# A minibinder on leucyl/phenylalanyl-tRNA--protein transferase

The covered surface of leucyl/phenylalanyl-tRNA--protein transferase combined a patch of aromatic and aliphatic side chains, an acidic loop with exposed backbone, a tryptophan on another loop, and a pocket lined partly by serines. An 80-residue minibinder lay across it, mainly using two strands, the loop between them and a helix. All structures and effects on binding described here came from computational prediction and are plausible estimates, not measurements.

Target sequence: MAVGGDLSAPRLVSAYSRGIFPWFEADQPVLWWTPDPRAVLFPNEFHCSRSLRKTLRKNQFSVRCDSAFADVVERCAAPRADSPDTWISPQMKAAYCHLHALGCAHSIETWRGDQLVGGLYGVRIGDVFFGESMFSAQPDTSKIALAGLVWLAQKAGLKLIDCQVTNPHLLGLGAREIPRKRFEKLLQDAIKPSDTRQALSPAVGSGSLEMQLGVTMPAHTEVLV

Starting binder: MVQIIIEDYNIPDEELFEKFKKIIEEKGEDVFYVFFDADPKDAIKIRKVLRKVAKELNALVYFRYSPEFKQLYALVILNR

Backbone model:
């Protein structure tokens, strides 16, 4: 654990590479922290429930990558309209948007037509995606975005999705707790340079994912029509 | 990690303050986190009250909220 410093891109990338992530409150120094145990989702362990598969097969949504990063961050942090407070400081939002401009942070978005109805964002270092937050404006739309992330992770060869702290709902989707020492070993192996590493977004960020998700989601999925 | 369960957040702030203060004071660790199942309205109240508790205890508190899962995480650092 460390306290202080700035939210610069080099510092953020260095911290994430060690499994350390920032917590920020106005009027307080930045907190750099790594939990034990660590919650992770291995892409091949994602649980796509029967109801989620049914929703995906309806093809009512499209999934995009990096089309609305700042809006996804804002939507993930927005409290109810009865309070002016948000759950993300302007400094944290600016820092993640800067990482996005540098190609280090990504959003996976669920769209109904031109309406952003769900999504998630996170930071990619090597073959690890550090999931920061998600939102849904309609039922299952964040889970659709997570299914999209899992599909992309498998295509891009990502080794794990970091969930950071334990969340019972993500455990139901196949996430699990591992000891911090095991996470750190997996992380160091996954961030080493690799000639086979693929970009997360180019083919996805320029097009729609909903047809691909409807066809390719997990081994227990029925053949899609 | 410890889940804090309050049956009804429609209690006076002073009562909630004393409940949170007791839980934090009973911790043996100087750095820990807790989480709450809370809708956004309750999460705002929890944040407000916990910031007052942290101030009284000369502690730092940091929050992360998941509106998707209606979960508030609070990371507490006691200055001992």
């Amino acid at each position: 654990m460390a306290v202080g410093g700035d939210l610069s891109a080099p510092r953020l990338v260095s911290a994430y590479s060690r499994g350390i992530f920032p917590w920020f409150e106005a009027d307080q120094p930045v907190l750099w922290w790594t939990p034990d145990p660590r919650a992770v989702l291995f892409p091949n362990e994602f649980h796509c429930s029967r109801s989620l598969r049914k929703t995906l097969r309806k093809n009512q949504f499209s999934v995009r990558c990096d089309s609305a990063f700042a809006d996804v961050v804002e939507r993930c942090a927005a409290p109810r309209a009865d309070s002016p407070d948000t759950w993300i400081s302007p400094q944290m939002k600016a820092a993640y948007c800067h990482l996005h401009a540098l190609g280090c942070a990504h959003s996976i978005e669920t769209w109904r037509g031109d309406q952003l109805v769900g999504g998630l964002y996170g930071v990619r270092i090597g073959d690890v995606f550090f999931g920061e937050s998600m939102f849904s404006a309609q039922p299952d739309t964040s889970k659709i975005a997570l299914a999209g992330l899992v599909w992309l992770a498998q295509k891009a060869g990502l080794k794990l999705i970091d969930c950071q702290v334990t969340n019972p709902h993500l455990l139901g989707l196949g996430a699990r707790e591992i000891p911090r020492k095991r996470f750190e070993k997996l992380l160091q192996d996954a961030i080493k340079p690799s000639d086979t590493r693929q970009a997360l977004s180019p083919a996805v960020g320029s097009g729609s994912l909903e047809m691909q998700l409807g066809v390719t989601m997990p081994a227990h999925t029925e053949v899609l029509v | 990690m410890v889940q804090i369960i309050i049956e009804d957040y429609n209690i006076p702030d002073e009562e909630l303050f004393e409940k949170f203060k007791k839980i934090i004071e009973e911790k043996g660790e100087d750095v820990f986190y807790v989480f709450f199942d809370a809708d956004p309205k309750d999460a705002i109240k929890i944040r407000k009250v916990l910031r007052k508790v942290a101030k009284e205890l000369n502690a730092l508190v940091y929050f992360r909220y998941s509106p998707e899962f209606k979960q508030l995480y609070a990371l507490v650092i006691l200055n001992r």

Each round mutated the best design so far, called the reference, and was judged against it.

## The hydrophobic patch and the serine pocket

Round 1 introduced Y33T+Y62L, and computed binding went down sharply. The binder's Tyr33 had rested on the target's Trp33 and Val165. Its Tyr62, on the third strand, had spread across Trp23, Phe24, Glu25, Gln28, Pro29 and Leu31 and hydrogen-bonded to the Pro29 backbone. The variant could not be placed reliably. Lost aromatic surface was a possible cause, but neither mutation could be singled out.

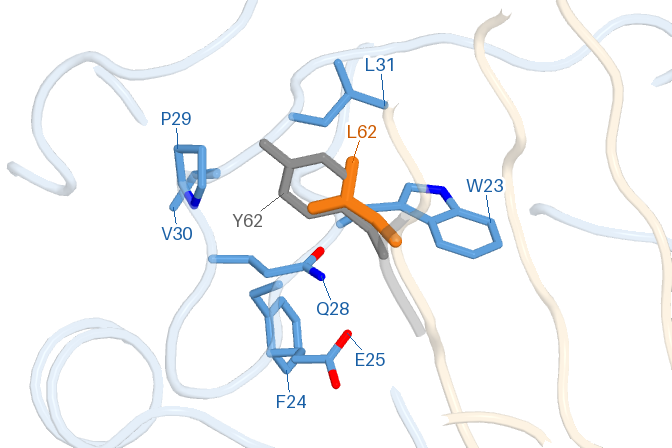
Y62L near target Trp23, Phe24, Pro29 and Leu31, with the old side chain gray, the new one orange and target residues blue. These views use one predicted model apiece and draw its polar contacts as dashes; only those that persist from model to model count as bonds in the text.

In round 2, E68Y+L72Y ranked far worse. Glu68, on the binder's loop, had lain against the target's Met134 and hydrogen-bonded to Ser136 and Ser142, while Leu72, on the fourth strand, had touched target Trp87. No dependable pose emerged. A tyrosine could hardly copy the carboxylate's bonding geometry, and added bulk may have crowded either site.

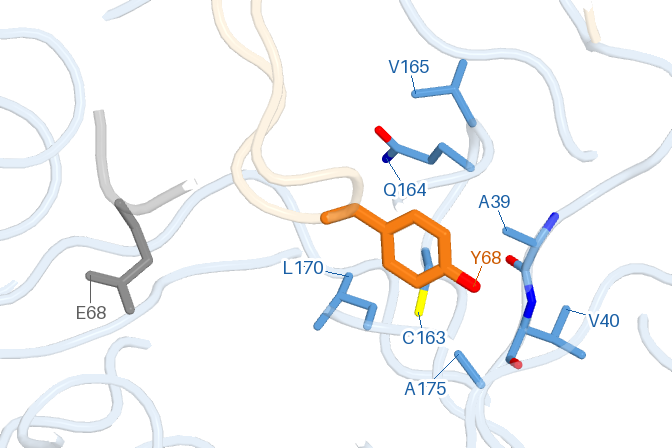
E68Y, laid onto the earlier design's pose, with target Cys163, Gln164, Val165 and Leu170.

Round 3 tested F69E, which left predicted binding about the same. The binder's Phe69 had packed against the target's Met134, Asn167, His169 and Leu170. Glutamate kept the His169 contact and hydrogen-bonded to Asn167, perhaps offsetting the lost nonpolar packing. Elsewhere, binder Arg51 gained a salt bridge to Asp27, and binder Phe63 lost its backbone bond to Glu25. The starting design remained the reference.

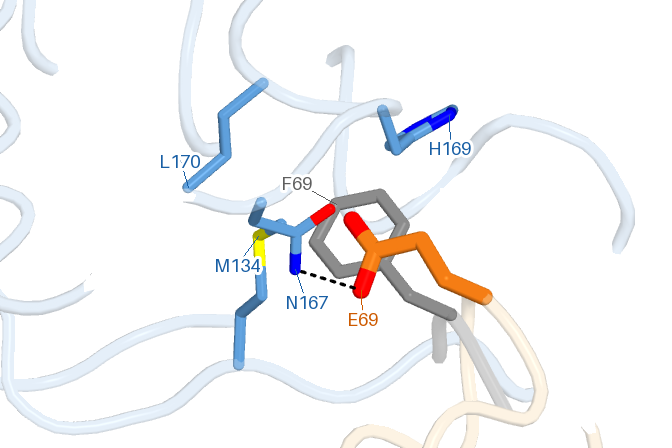
F69E with target Met134, Asn167, His169 and Leu170.

The pair E68R+F69M, in round 4, was predicted to diminish binding greatly, and its placement was uncertain. Arginine put a long, positive hydrogen-bond donor where the target's serines had met an acceptor, and methionine replaced the ring beside target Leu170. Since position 69 had tolerated glutamate, suspicion fell on the arginine, though this was not isolated.

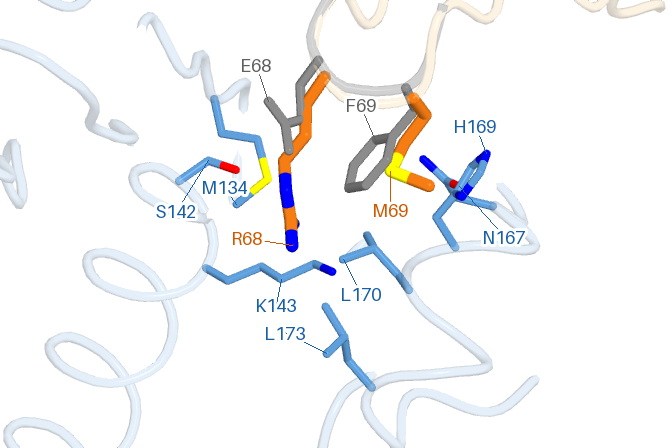
E68R+F69M, laid onto the earlier design's pose, with target Met134, Ser142, Lys143 and His169.

With Y62V+E68N in round 5, predicted binding was weaker. Valine offered much less surface to the target's Trp23 and Leu31, and asparagine had less reach toward the serines. With no trustworthy pose, their separate effects stayed unknown.

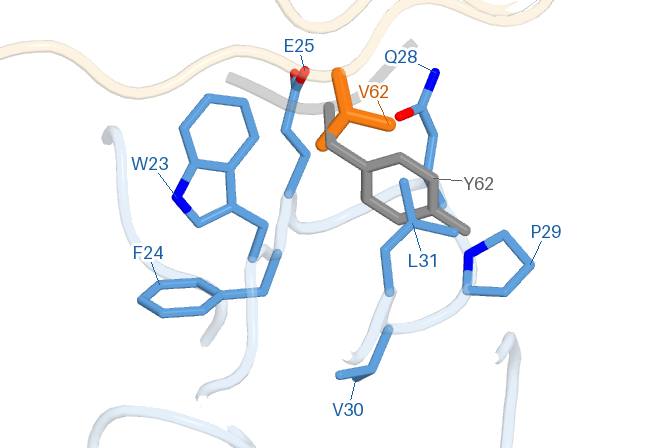
Y62V with target Trp23, Phe24, Pro29 and Leu31.

Round 6 combined P40M+Y62L and ranked far worse, again without a well-defined complex. Pro40, in the binder's second helix, had only grazed the target's Arg80, whereas Tyr62 had been broadly engaged. Leucine at 62 had now appeared in two steep declines, but never alone.

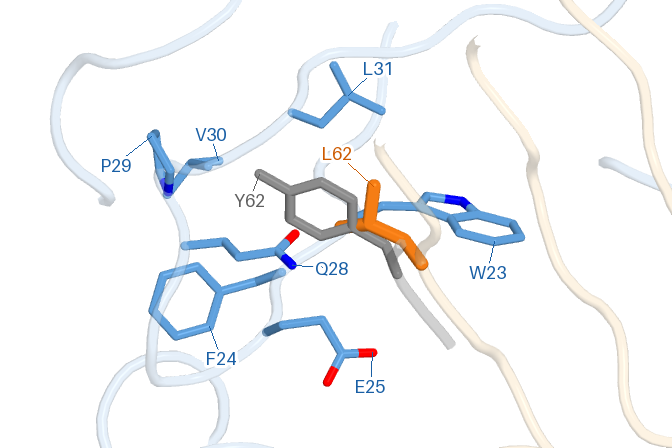
Y62L with target Trp23, Glu25, Gln28 and Leu31.

E68N by itself, in round 7, sent computed binding far down and left the binder's position unresolved. Shorter and neutral, asparagine probably could not maintain the glutamate's bonds to the target's Ser142 and to the side chain and backbone of Ser136. The contacts did not explain why the drop had been milder alongside Y62V.

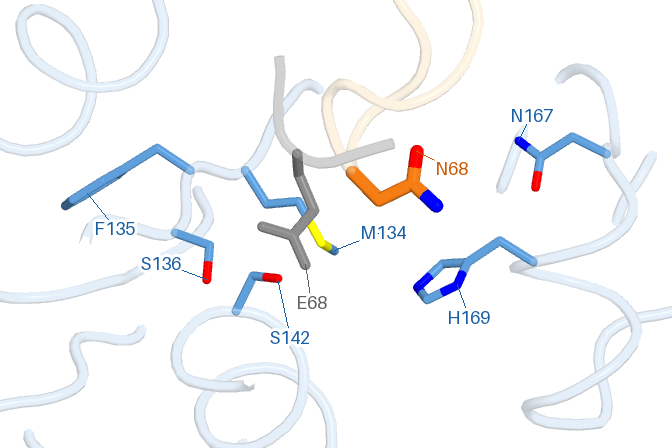
E68N with target Met134, Phe135, Ser136 and Ser142.

Round 8 tried E68Q, which ranked worse and also lacked a reliable pose. Glutamine preserved the length of glutamate but removed its charge and turned one acceptor into a donor. Reach alone thus seemed insufficient: the pocket apparently favored the carboxylate itself.

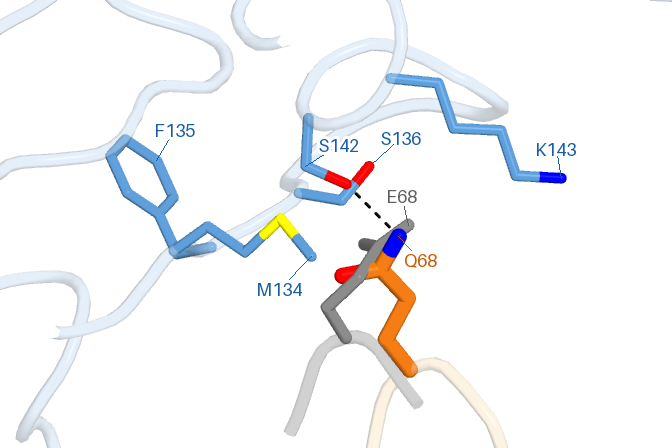
E68Q with target Met134, Ser136, Ser142 and Lys143.

In round 9, P40G+Y62I left computed binding essentially unchanged. The binder shifted, and its Gly40 brushed the target's Ser83. Ile62 packed on target Trp23 and Leu31 and made a backbone hydrogen bond to Trp23. Binder Tyr33 and Phe63 gained bonds to the backbones of Thr166 and Gln28, while Arg51 lost its salt bridge to Glu25. Tyrosine at 62 was therefore replaceable in this pairing, perhaps because the new pose compensated. The reference was kept.

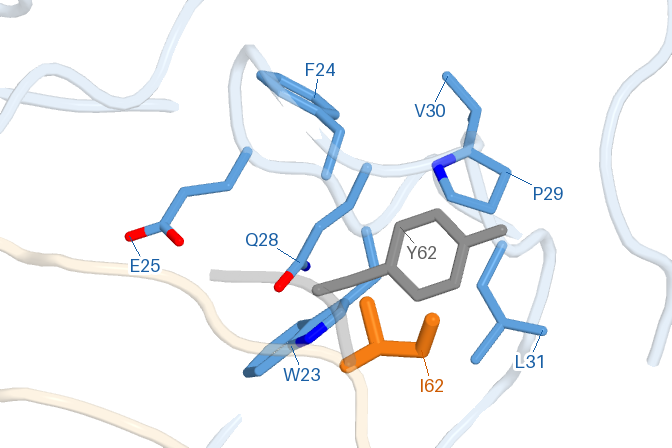
Y62I with target Trp23, Phe24, Pro29 and Leu31.

Y62E, the only mutation of round 10, made predicted binding much weaker, and no settled arrangement was found. It put a negative charge where the ring had covered the target's Trp23 and Leu31, close to Glu25. The cost of burying that charge, together with repulsion, was a plausible explanation.

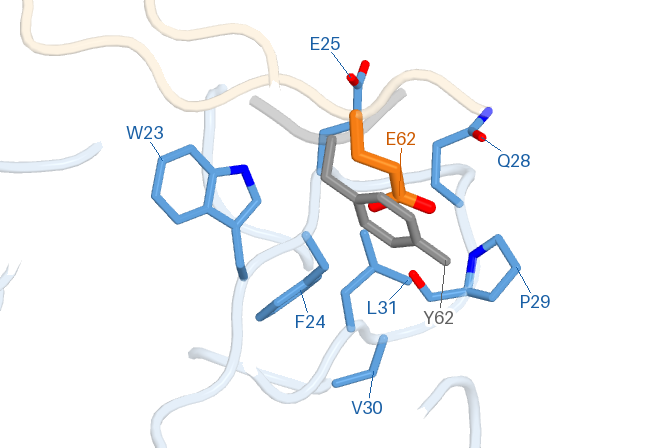
Y62E with target Trp23, Phe24, Glu25 and Leu31.

Round 11 paired Y62N+L72Y, and the variant ranked far worse, with its docking in doubt. A small polar amide was presumably a poor cover for the hydrophobic patch. The tyrosine beside target Trp87 may also have contributed, but it was never tested alone.

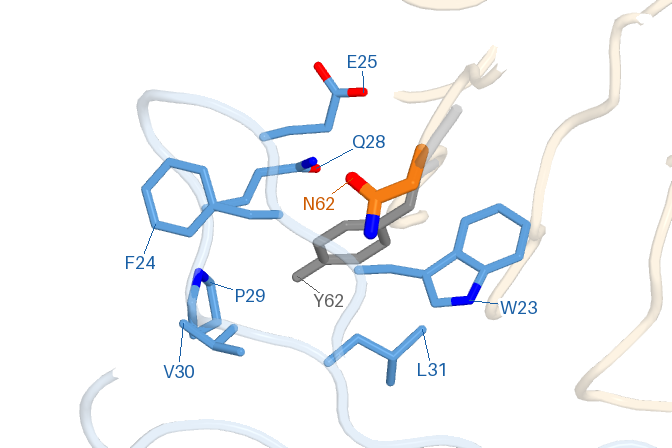
Y62N, laid onto the earlier design's pose, with target Trp23, Phe24, Pro29 and Leu31.

L75I, in round 12, was predicted to boost binding. On the binder's fourth strand, isoleucine touched the same target residues as leucine had: Trp23, Leu31 and Trp33. Binder Tyr33 gained contact with Trp23, while binder Tyr73 lost its bond to the Thr166 backbone. The contacts offered no clear explanation, although a β-branched side chain suits a strand and may have fitted more snugly. This variant became the reference.

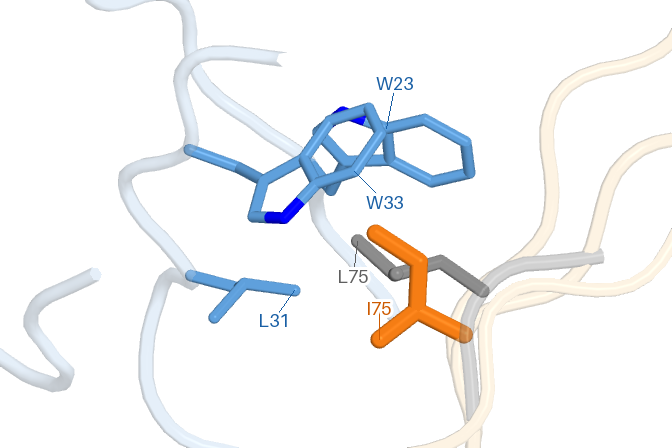
L75I with target Trp23, Leu31 and Trp33.

## The surrounding loops

Round 13 added L60N+F69L to that reference, and computed binding fell steeply, with no credible pose. The binder's Leu60 had packed on the target's Gln28 and Pro29, a contact less suited to polar asparagine. Leucine at 69 removed the ring beside target His169 without offering glutamate's hydrogen bond. Either change might have been responsible.

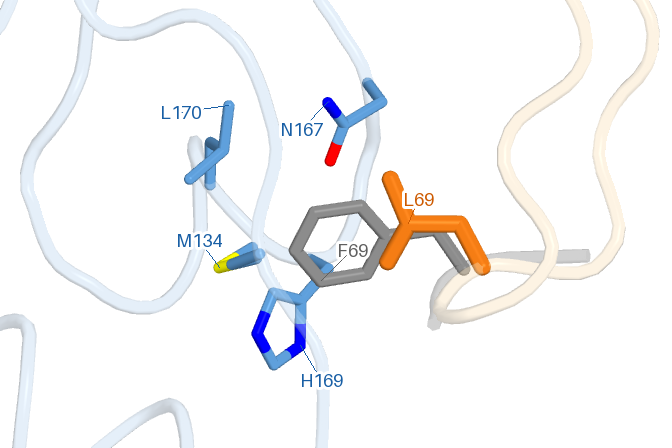
F69L with target Met134, Asn167, His169 and Leu170.

In round 14, V34Q+P40L made predicted binding much stronger. The binder's Val34, on the second strand, had made no lasting contact, and glutamine only skimmed the target's Val165 and Thr166. Pro40 had rested on target Pro79 in the reference, whereas leucine reached Ala78 and Trp87. Binder Met1 and Phe32 also took up contact with target Trp33 as binder Tyr33 left it. Both the new hydrophobic packing and this rearrangement may have helped, so neither mutation could take sole credit. Both were carried forward.

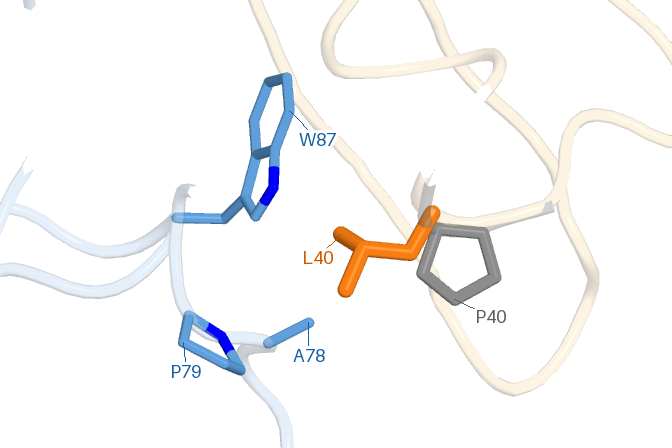
P40L with target Ala78, Pro79 and Trp87.

Round 15 tested F36E, which ranked about level with the new reference. The binder's Phe36 had had no consistent partner, while glutamate touched the target's Pro168. Binder Gln34 and Phe69 gained hydrogen bonds to Thr166 and His169, and Arg47 gained a salt bridge to Asp82, but Leu40 lost Trp87. These changes may have cancelled out, and the mutation was not kept.

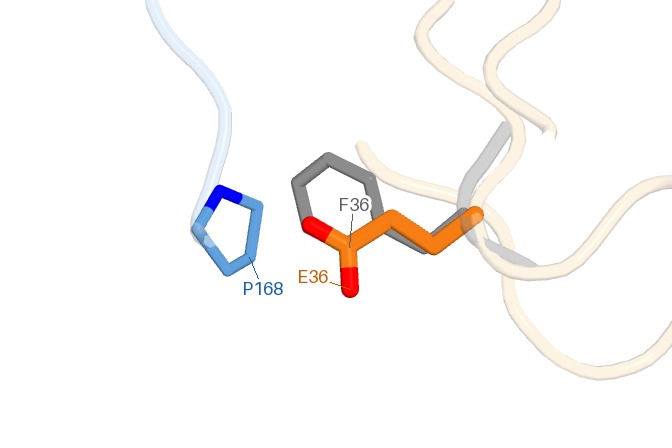
F36E with target Pro168.

## The whole interface

The best design was that of round 14, carrying V34Q+P40L+L75I. It ranked far better than the start, and its interface was predicted with confidence.

Final binder: MVQIIIEDYNIPDEELFEKFKKIIEEKGEDVFYQFFDADLKDAIKIRKVLRKVAKELNALVYFRYSPEFKQLYAIVILNR

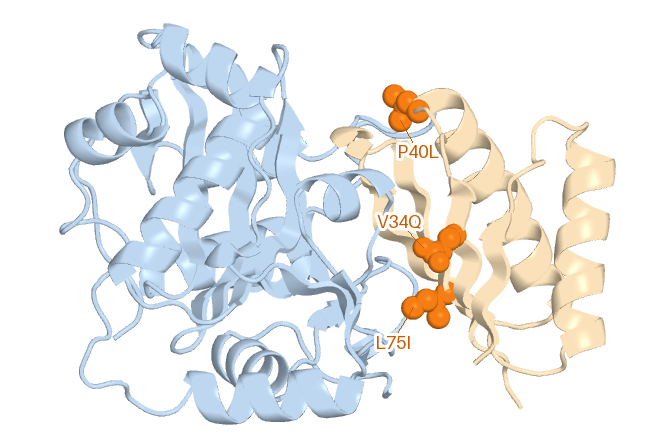
The final complex, with the target pale blue, the binder pale orange and the side chains that differ from the start as orange spheres.

The predictions favored glutamate at binder position 68, facing the target's Ser136 and Ser142; even its closest amide relatives ranked worse. Over target Trp23 and Leu31 they favored hydrophobic cover, with isoleucine at 75 and tyrosine at 62, where isoleucine held level only in a shifted pose alongside Gly40. Leucine at 40, reaching target Trp87, was favored together with glutamine at 34.

The final model also relied on contacts never varied, including backbone bonds from binder Val61 and Phe63 to Gln28 and Glu25, and salt bridges from binder Arg47, Arg51 and Arg64 to Glu25, Asp27 and Glu132. Positions 36 and 69 tolerated glutamate without gain. The predictions argued against replacing Glu68 or putting a negative charge at 62 and, less firmly because these came only in pairs, against asparagine at 60, leucine, valine or asparagine at 62, and tyrosine at 72.